Biochemist: The target is a DUF3168 domain-containing protein from Moraxella.

Target sequence: MNLGQQLYPILSPLVGGRVFPMQRWEGADSANPYIIYSKVSSIPDNTMDGFSGHEYVRVQIDIYHEDYDELDALAIQVIDAISTGIPLSEFLNRQELPDDDTGLYRQSMDWQLWTST

Starting minibinder sequence: QSEEERLIELMKSQVEELRSLREQIERIAGADSEVGMNAAITHDLAASLLEMILENGASEDQLRKVANLFQAQVNFVRGELEKLQQ

The structures and binding effects we discuss are all computed, and would need experiments to confirm them.

The first change is K65->M, in the binder's helix 3. The lysine forms a salt bridge with target D80 and rests against T84. What happens?

Structural biologist: The variant is a far poorer predicted binder than its parent, meaning the best design so far, and it cannot be placed reliably on the target. Methionine keeps a long side chain but has no charge, so losing the positive charge near D80 may be the cause.

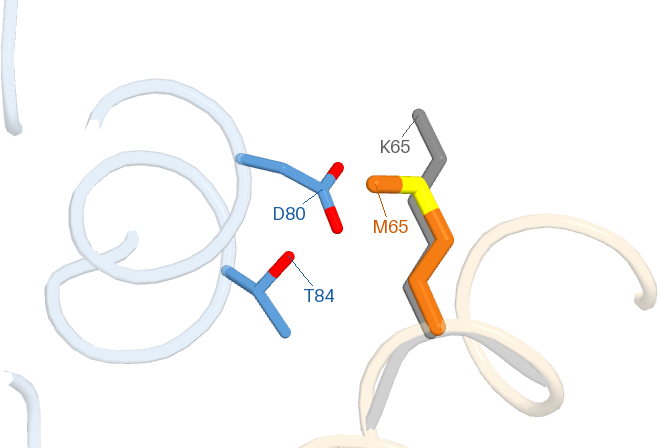
K65->M overlaid on the parent's pose near target D80 and T84, with the old side chain gray, the new one orange and target residues blue. Each close-up shows one of several predicted models, with close polar atoms joined by dashes; the description keeps to bonds found in a majority of the models.

Biochemist: What about I41->P + Q73->Y? Binder I41, in helix 2, touches target Q5 and P9, while Q73, in helix 3, hydrogen-bonds to the backbone of that proline.

Structural biologist: That pair gives a much poorer predicted binder, with no dependable placement. Proline could disrupt helix 2, and tyrosine could forfeit the hydrogen bond, but this variant cannot separate the two effects.

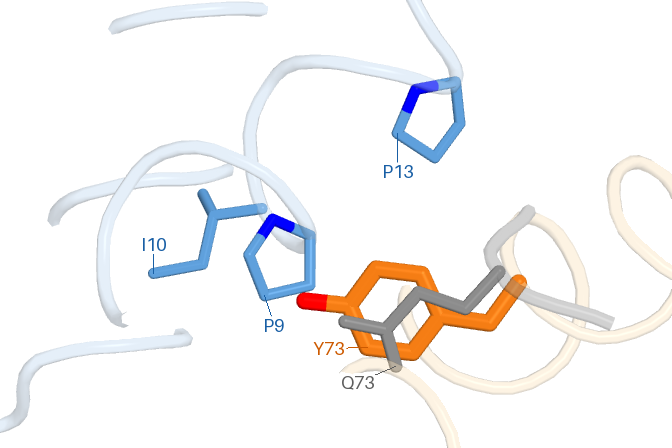
The Q73->Y change of the pair, with target P9, I10 and P13.

Biochemist: And Q73->Y alone, changing only the residue that bonds to the backbone of target P9?

Structural biologist: It too is a far poorer predicted binder, so the tyrosine is enough to do the damage. Its contacts are uncertain. Glutamine's slim, flexible amide probably reaches the target backbone in a way that a rigid ring cannot.

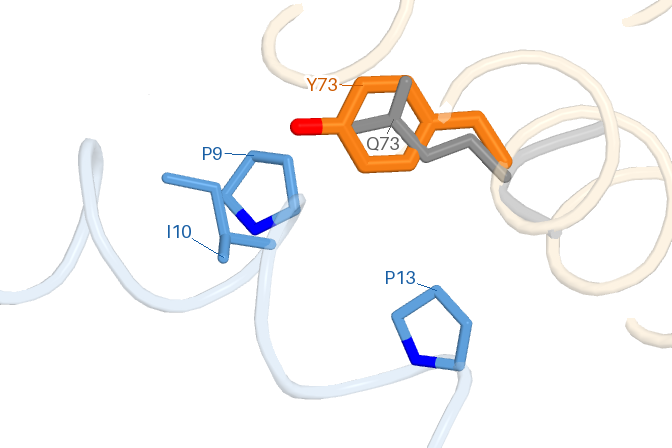
Q73->Y overlaid on the parent's pose, beside target P9, I10 and P13.

Biochemist: Binder L49, in helix 2, only grazes target T84, G85 and P87. How does L49->V fare?

Structural biologist: The result is a much poorer predicted binder, with no clear position on the target. Valine is shorter and less favorable in a helix, but the leucine's faint contacts do not explain so large a loss.

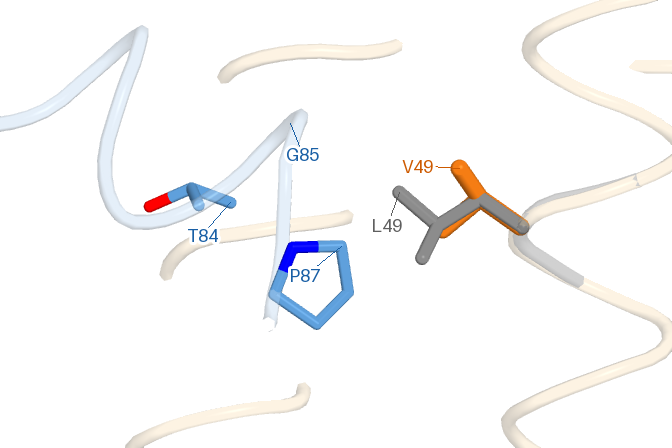
L49->V overlaid on the parent's pose, near target T84, G85 and P87.

Biochemist: Binder T42, also in helix 2, sits against target P9. What does T42->Y do?

Structural biologist: It makes a far poorer predicted binder, and no trustworthy complex emerges. My inference is that an aromatic ring is too bulky for the place where helix 2 meets the target helix carrying P9.

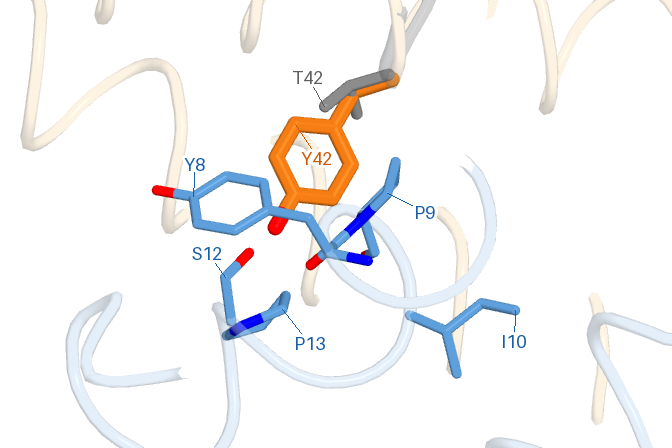
T42->Y overlaid on the parent's pose, among target Y8, P9, I10, S12 and P13.

Biochemist: Back at binder L49, with its light touch on target T84, G85 and P87, what about L49->F?

Structural biologist: This is a much poorer predicted binder as well, and where it sits is unresolved. A larger side chain fares as badly as a smaller one in this parent, so size alone offers no simple explanation.

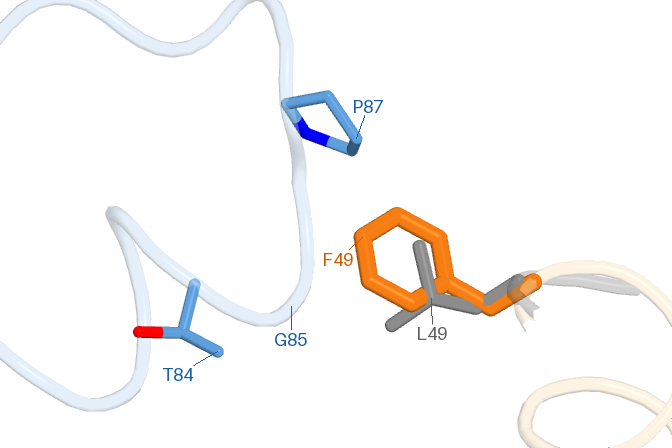
L49->F overlaid on the parent's pose, near target T84, G85 and P87.

Biochemist: K65->N puts a polar amide in place of the lysine that meets target D80 and T84. How does that compare?

Structural biologist: It is a far poorer predicted binder, without a reliable binding geometry. Asparagine and methionine differ in length and polarity but are both neutral, which suggests that lysine's charge, perhaps together with its reach, matters here.

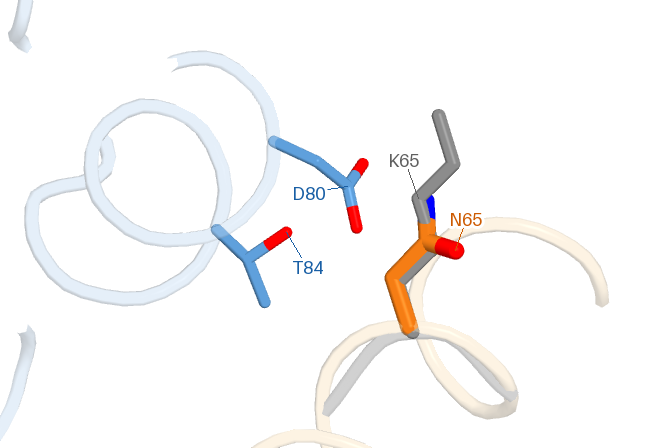
K65->N overlaid on the parent's pose, beside target D80 and T84.

Biochemist: Next is T42->F + F76->Q. Binder T42 touches target P9, and F76, in helix 3, lies across target Y8, S12, P13, G16 and G17.

Structural biologist: Together they yield a much poorer predicted binder whose contacts cannot be trusted. A ring at 42 may crowd the interface, while glutamine at 76 gives up a broad nonpolar face. Either or both could be responsible.

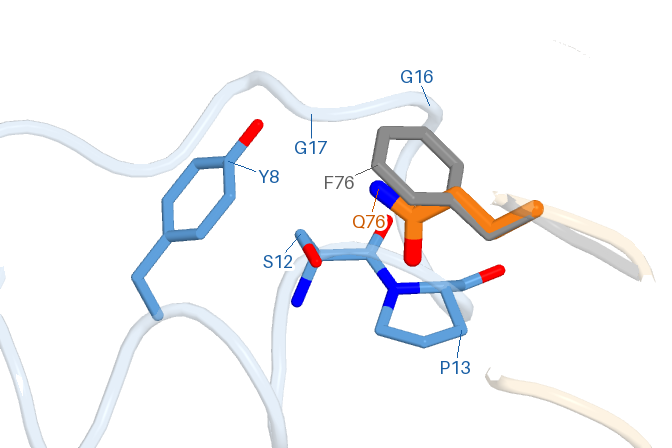
F76->Q overlaid on the parent's pose, with target Y8, S12, P13, G16 and G17.

Biochemist: What if that same target patch faces a leucine, with F76->L alone?

Structural biologist: The variant is again a far poorer predicted binder, with no settled placement. Being hydrophobic seems insufficient. The flat ring probably spans the target's helix and the neighboring glycine loop better than leucine can.

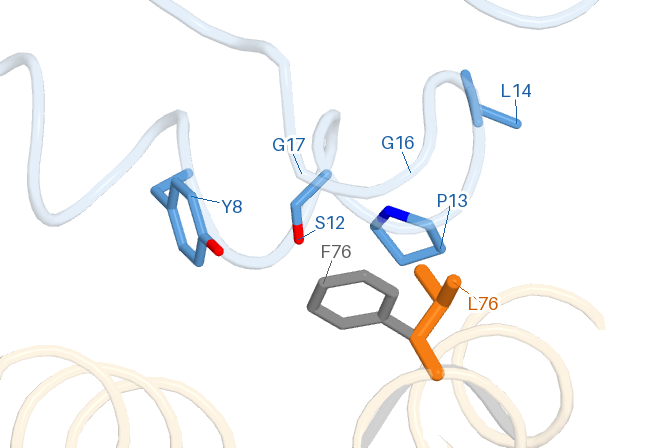
F76->L overlaid on the parent's pose, with target Y8, S12, P13, L14, G16 and G17.

Biochemist: L49->I keeps the size of the leucine that skims target T84, G85 and P87, but moves its branch point. What comes of that?

Structural biologist: A much poorer predicted binder, which finds no convincing position. This parent may be sensitive to side-chain shape at 49, though the target contacts do not reveal why. The starting design remains the parent.

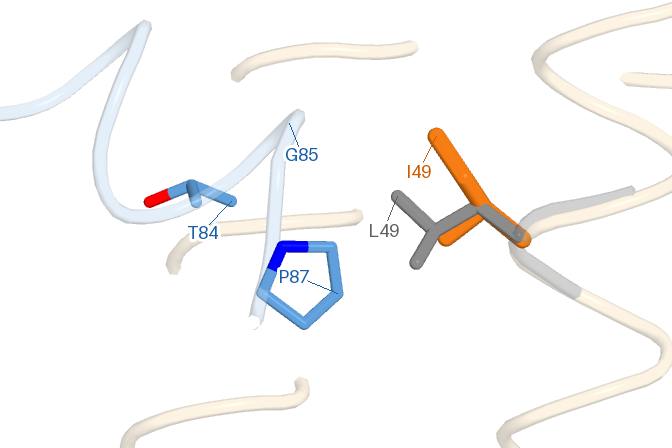
L49->I overlaid on the parent's pose, near target T84, G85 and P87.

Biochemist: How about T42->V, at the threonine resting on target P9?

Structural biologist: That is a better predicted binder, and it becomes the parent. V42 touches target Y8 as well as P9. Elsewhere, binder N38 gains a hydrogen bond to target Y8, binder L45 reaches target I10, and binder A72 meets target P13. Valine has nearly threonine's shape, with a methyl replacing the hydroxyl. It likely suits the nonpolar ring surfaces of Y8 and P9 without adding much bulk, letting its neighbors settle in too.

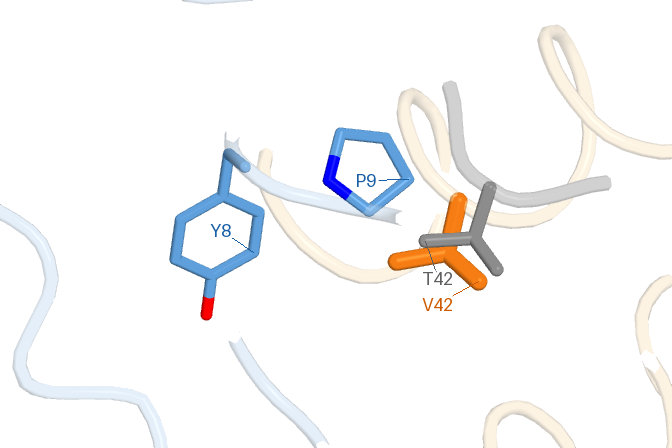
T42->V with target Y8 and P9.

Biochemist: On that parent, consider L45->E + L69->Y. Binder L45, in helix 2, contacts target M1, Q6, P9 and I10, and L69, in helix 3, contacts target T84.

Structural biologist: The combination is a far poorer predicted binder, and its arrangement is uncertain. Burying glutamate's charge in a mostly nonpolar patch is probably costly, and tyrosine may be too large beside T84. Neither change is isolated here.

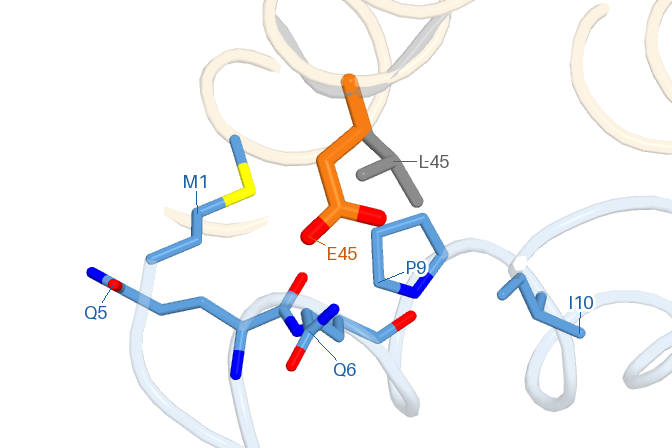
L45->E overlaid on the parent's pose, among target M1, Q5, Q6, P9 and I10.

Biochemist: And N38->A + L69->I? Binder N38, in helix 2, lies against target Y8 and hydrogen-bonds to it, while L69 touches target T84.

Structural biologist: Those changes also produce a much poorer predicted binder, with no credible placement. Alanine cannot make the side-chain hydrogen bond, and isoleucine may fit differently against T84, but I cannot apportion the loss.

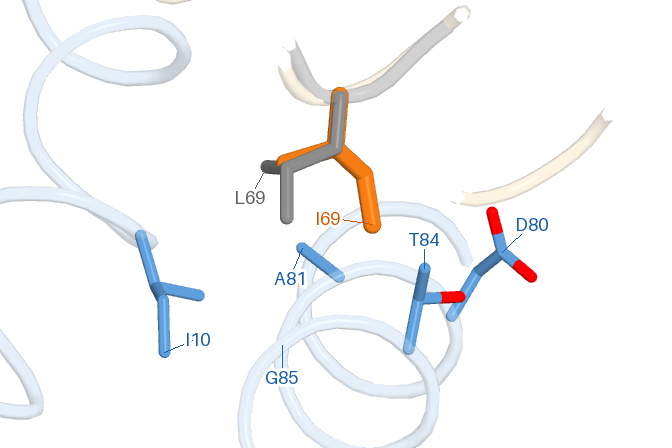
L69->I overlaid on the parent's pose, with target I10, D80, A81, T84 and G85.

Biochemist: Then comes V42->I + Q62->K. Binder V42 contacts target Y8 and P9, and Q62, in helix 3, just brushes target T84.

Structural biologist: This variant is a better predicted binder, so both changes carry forward. I42 keeps the contacts with Y8 and P9, and K62 hydrogen-bonds to the backbone of T84. Binder K65 regains its salt bridge to target D80, which the parent's model lacks, and binder L69 reaches target I10, while binder L49 loses a contact with target P87. Isoleucine may fill its space more fully, and lysine may secure helix 3, but neither can take the credit alone.

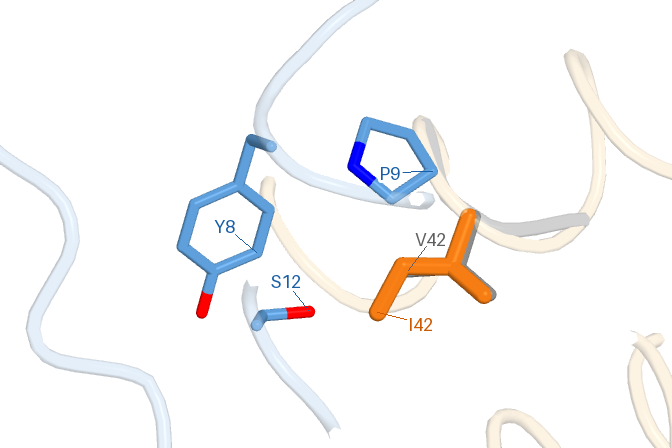
V42->I with target Y8, P9 and S12.

Biochemist: In this parent, binder L45 touches target M1, P9 and I10. What does L45->Y do?

Structural biologist: It gives a better predicted binder and the new parent. Y45 keeps those contacts, adds target Q6 and G85, and hydrogen-bonds to the G85 backbone. The ring apparently preserves the nonpolar packing while carrying a hydroxyl to a second stretch of the target chain. Binder Q73 also settles against target P9. The salt bridge from binder K65 to target D80 disappears, so that particular pairing seems dispensable here, even though replacing the lysine is costly in the starting design.

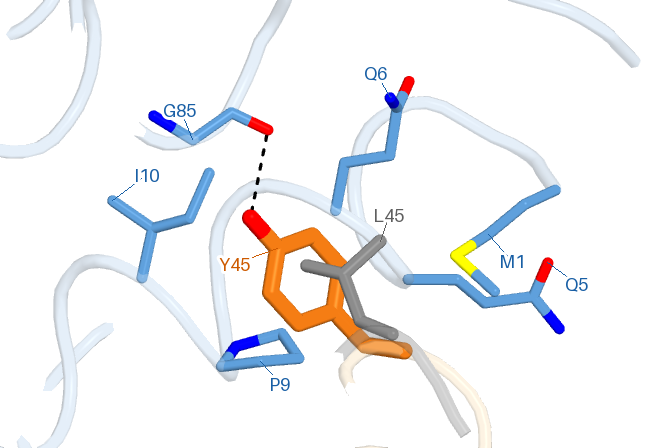
L45->Y among target M1, Q5, Q6, P9, I10 and G85.

Biochemist: Binder S48, in helix 2, hardly reaches target M1. What about S48->V?

Structural biologist: It is about as good a predicted binder as the parent, which keeps its serine. V48 does make fuller contact with M1, but the end of a chain is often mobile, so touching it may be worth little.

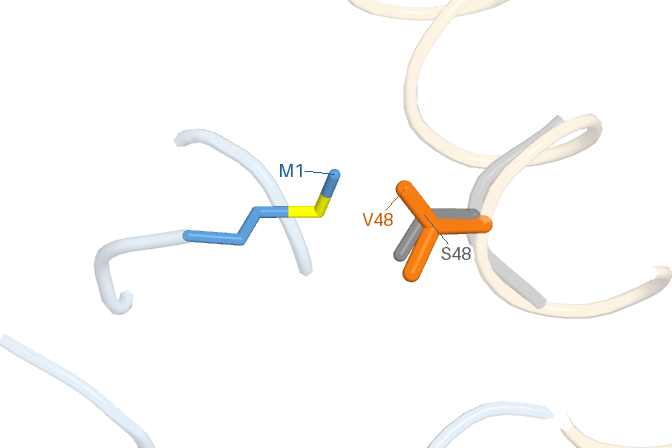
S48->V beside target M1.

Biochemist: Now I41->S + K62->V. Binder I41 lies against target Q5 and P9, and K62 bonds to the backbone of target T84.

Structural biologist: That leaves a far poorer predicted binder. It shifts on the target, and neither new residue holds a consistent contact. Binder Y45 also loses its packing against target G85, as does binder Q73 against target P9. Removing a hydrophobic contact from one helix and a hydrogen bond from the other plausibly lets the binder slip, though their separate costs are unknown.

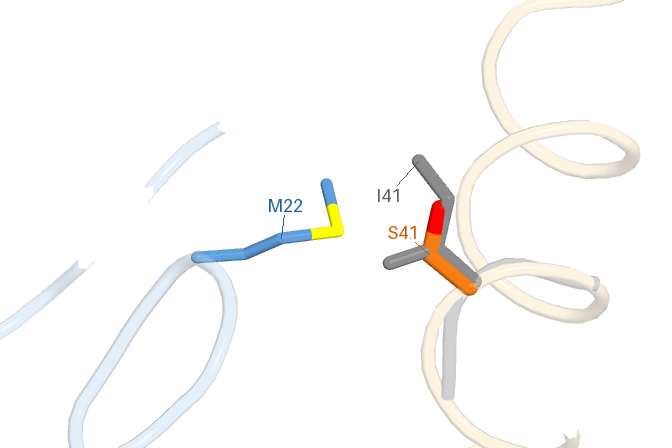
I41->S near target M22, with the parent overlaid on the variant's pose.

Biochemist: What happens with Y45->L + L49->F? Binder Y45 touches target M1, Q6, P9, I10 and G85 and bonds to the G85 backbone, while L49 only grazes G85.

Structural biologist: The pair makes a much poorer predicted binder. L45 retains only M1 and P9, and the hydrogen bond is gone. F49 lies against target G85 and P87, and binder F76 picks up target Y8, yet these gains do not compensate. The earlier single changes favor tyrosine at 45 and disfavor phenylalanine at 49, so both may contribute.

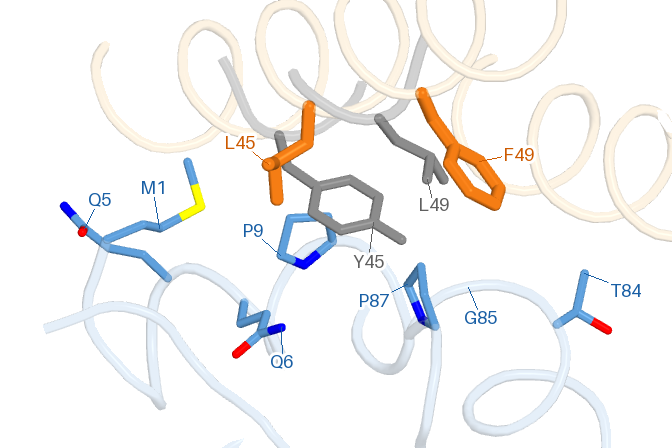
Y45->L + L49->F with target M1, Q5, Q6, P9, T84, G85 and P87.

Biochemist: And L49->N, putting a polar residue where the leucine skims target G85?

Structural biologist: It is a comparable predicted binder, and the parent stays. N49 makes the same glancing contact with G85, while binder M52 loses its contact with target P87. Leucine is evidently not essential in this parent. Perhaps the remodelled interface is more tolerant, or perhaps asparagine fits where the other replacements do not; the contacts cannot decide that.

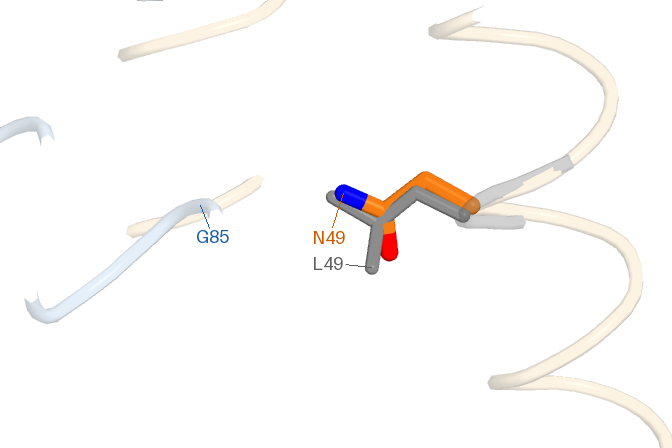
L49->N beside target G85.

Biochemist: Which design is best overall?

Structural biologist: The one carrying T42->I + L45->Y + Q62->K, with position 42 reached by way of valine. It is a far better predicted binder than the starting design, and its interface is modelled with confidence.

Final sequence: QSEEERLIELMKSQVEELRSLREQIERIAGADSEVGMNAAIIHDYAASLLEMILENGASEDKLRKVANLFQAQVNFVRGELEKLQQ

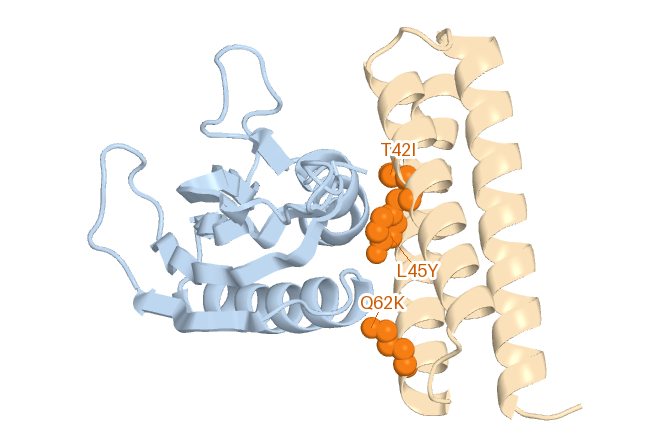
The whole final complex, with the target pale blue, the binder pale orange and the side chains that differ from the start as orange spheres.

Biochemist: So what does this target want from a binder?

Structural biologist: The predictions favor nonpolar packing around target P9, supported by hydrogen bonds to the target backbone. On binder helix 2, that means a branched aliphatic residue at 42, valine or isoleucine, against target Y8 and P9, and a tyrosine at 45 that covers P9 and I10 and bonds to G85. The best design also keeps I41 against target Q5 and P9, N38 bonded to target Y8, and M52 against target P87, although none of these is tested alone.

On helix 3, the predictions favor glutamine at 73 for the target P9 backbone and phenylalanine at 76 across target S12, P13, G16 and G17, with the small A72 beside P13. They also favor lysine at 65 and, with less direct evidence, at 62, both near target T84.

They disfavor aromatic rings at binder 42, tyrosine at 73, leucine at 76, and methionine or asparagine at 65. Proline or serine at 41 and glutamate at 45 are suspect, but appear only in paired changes. Leucine is the safest choice at 49, where valine, isoleucine and phenylalanine all give much poorer predicted binders even though that position has so little contact with the target.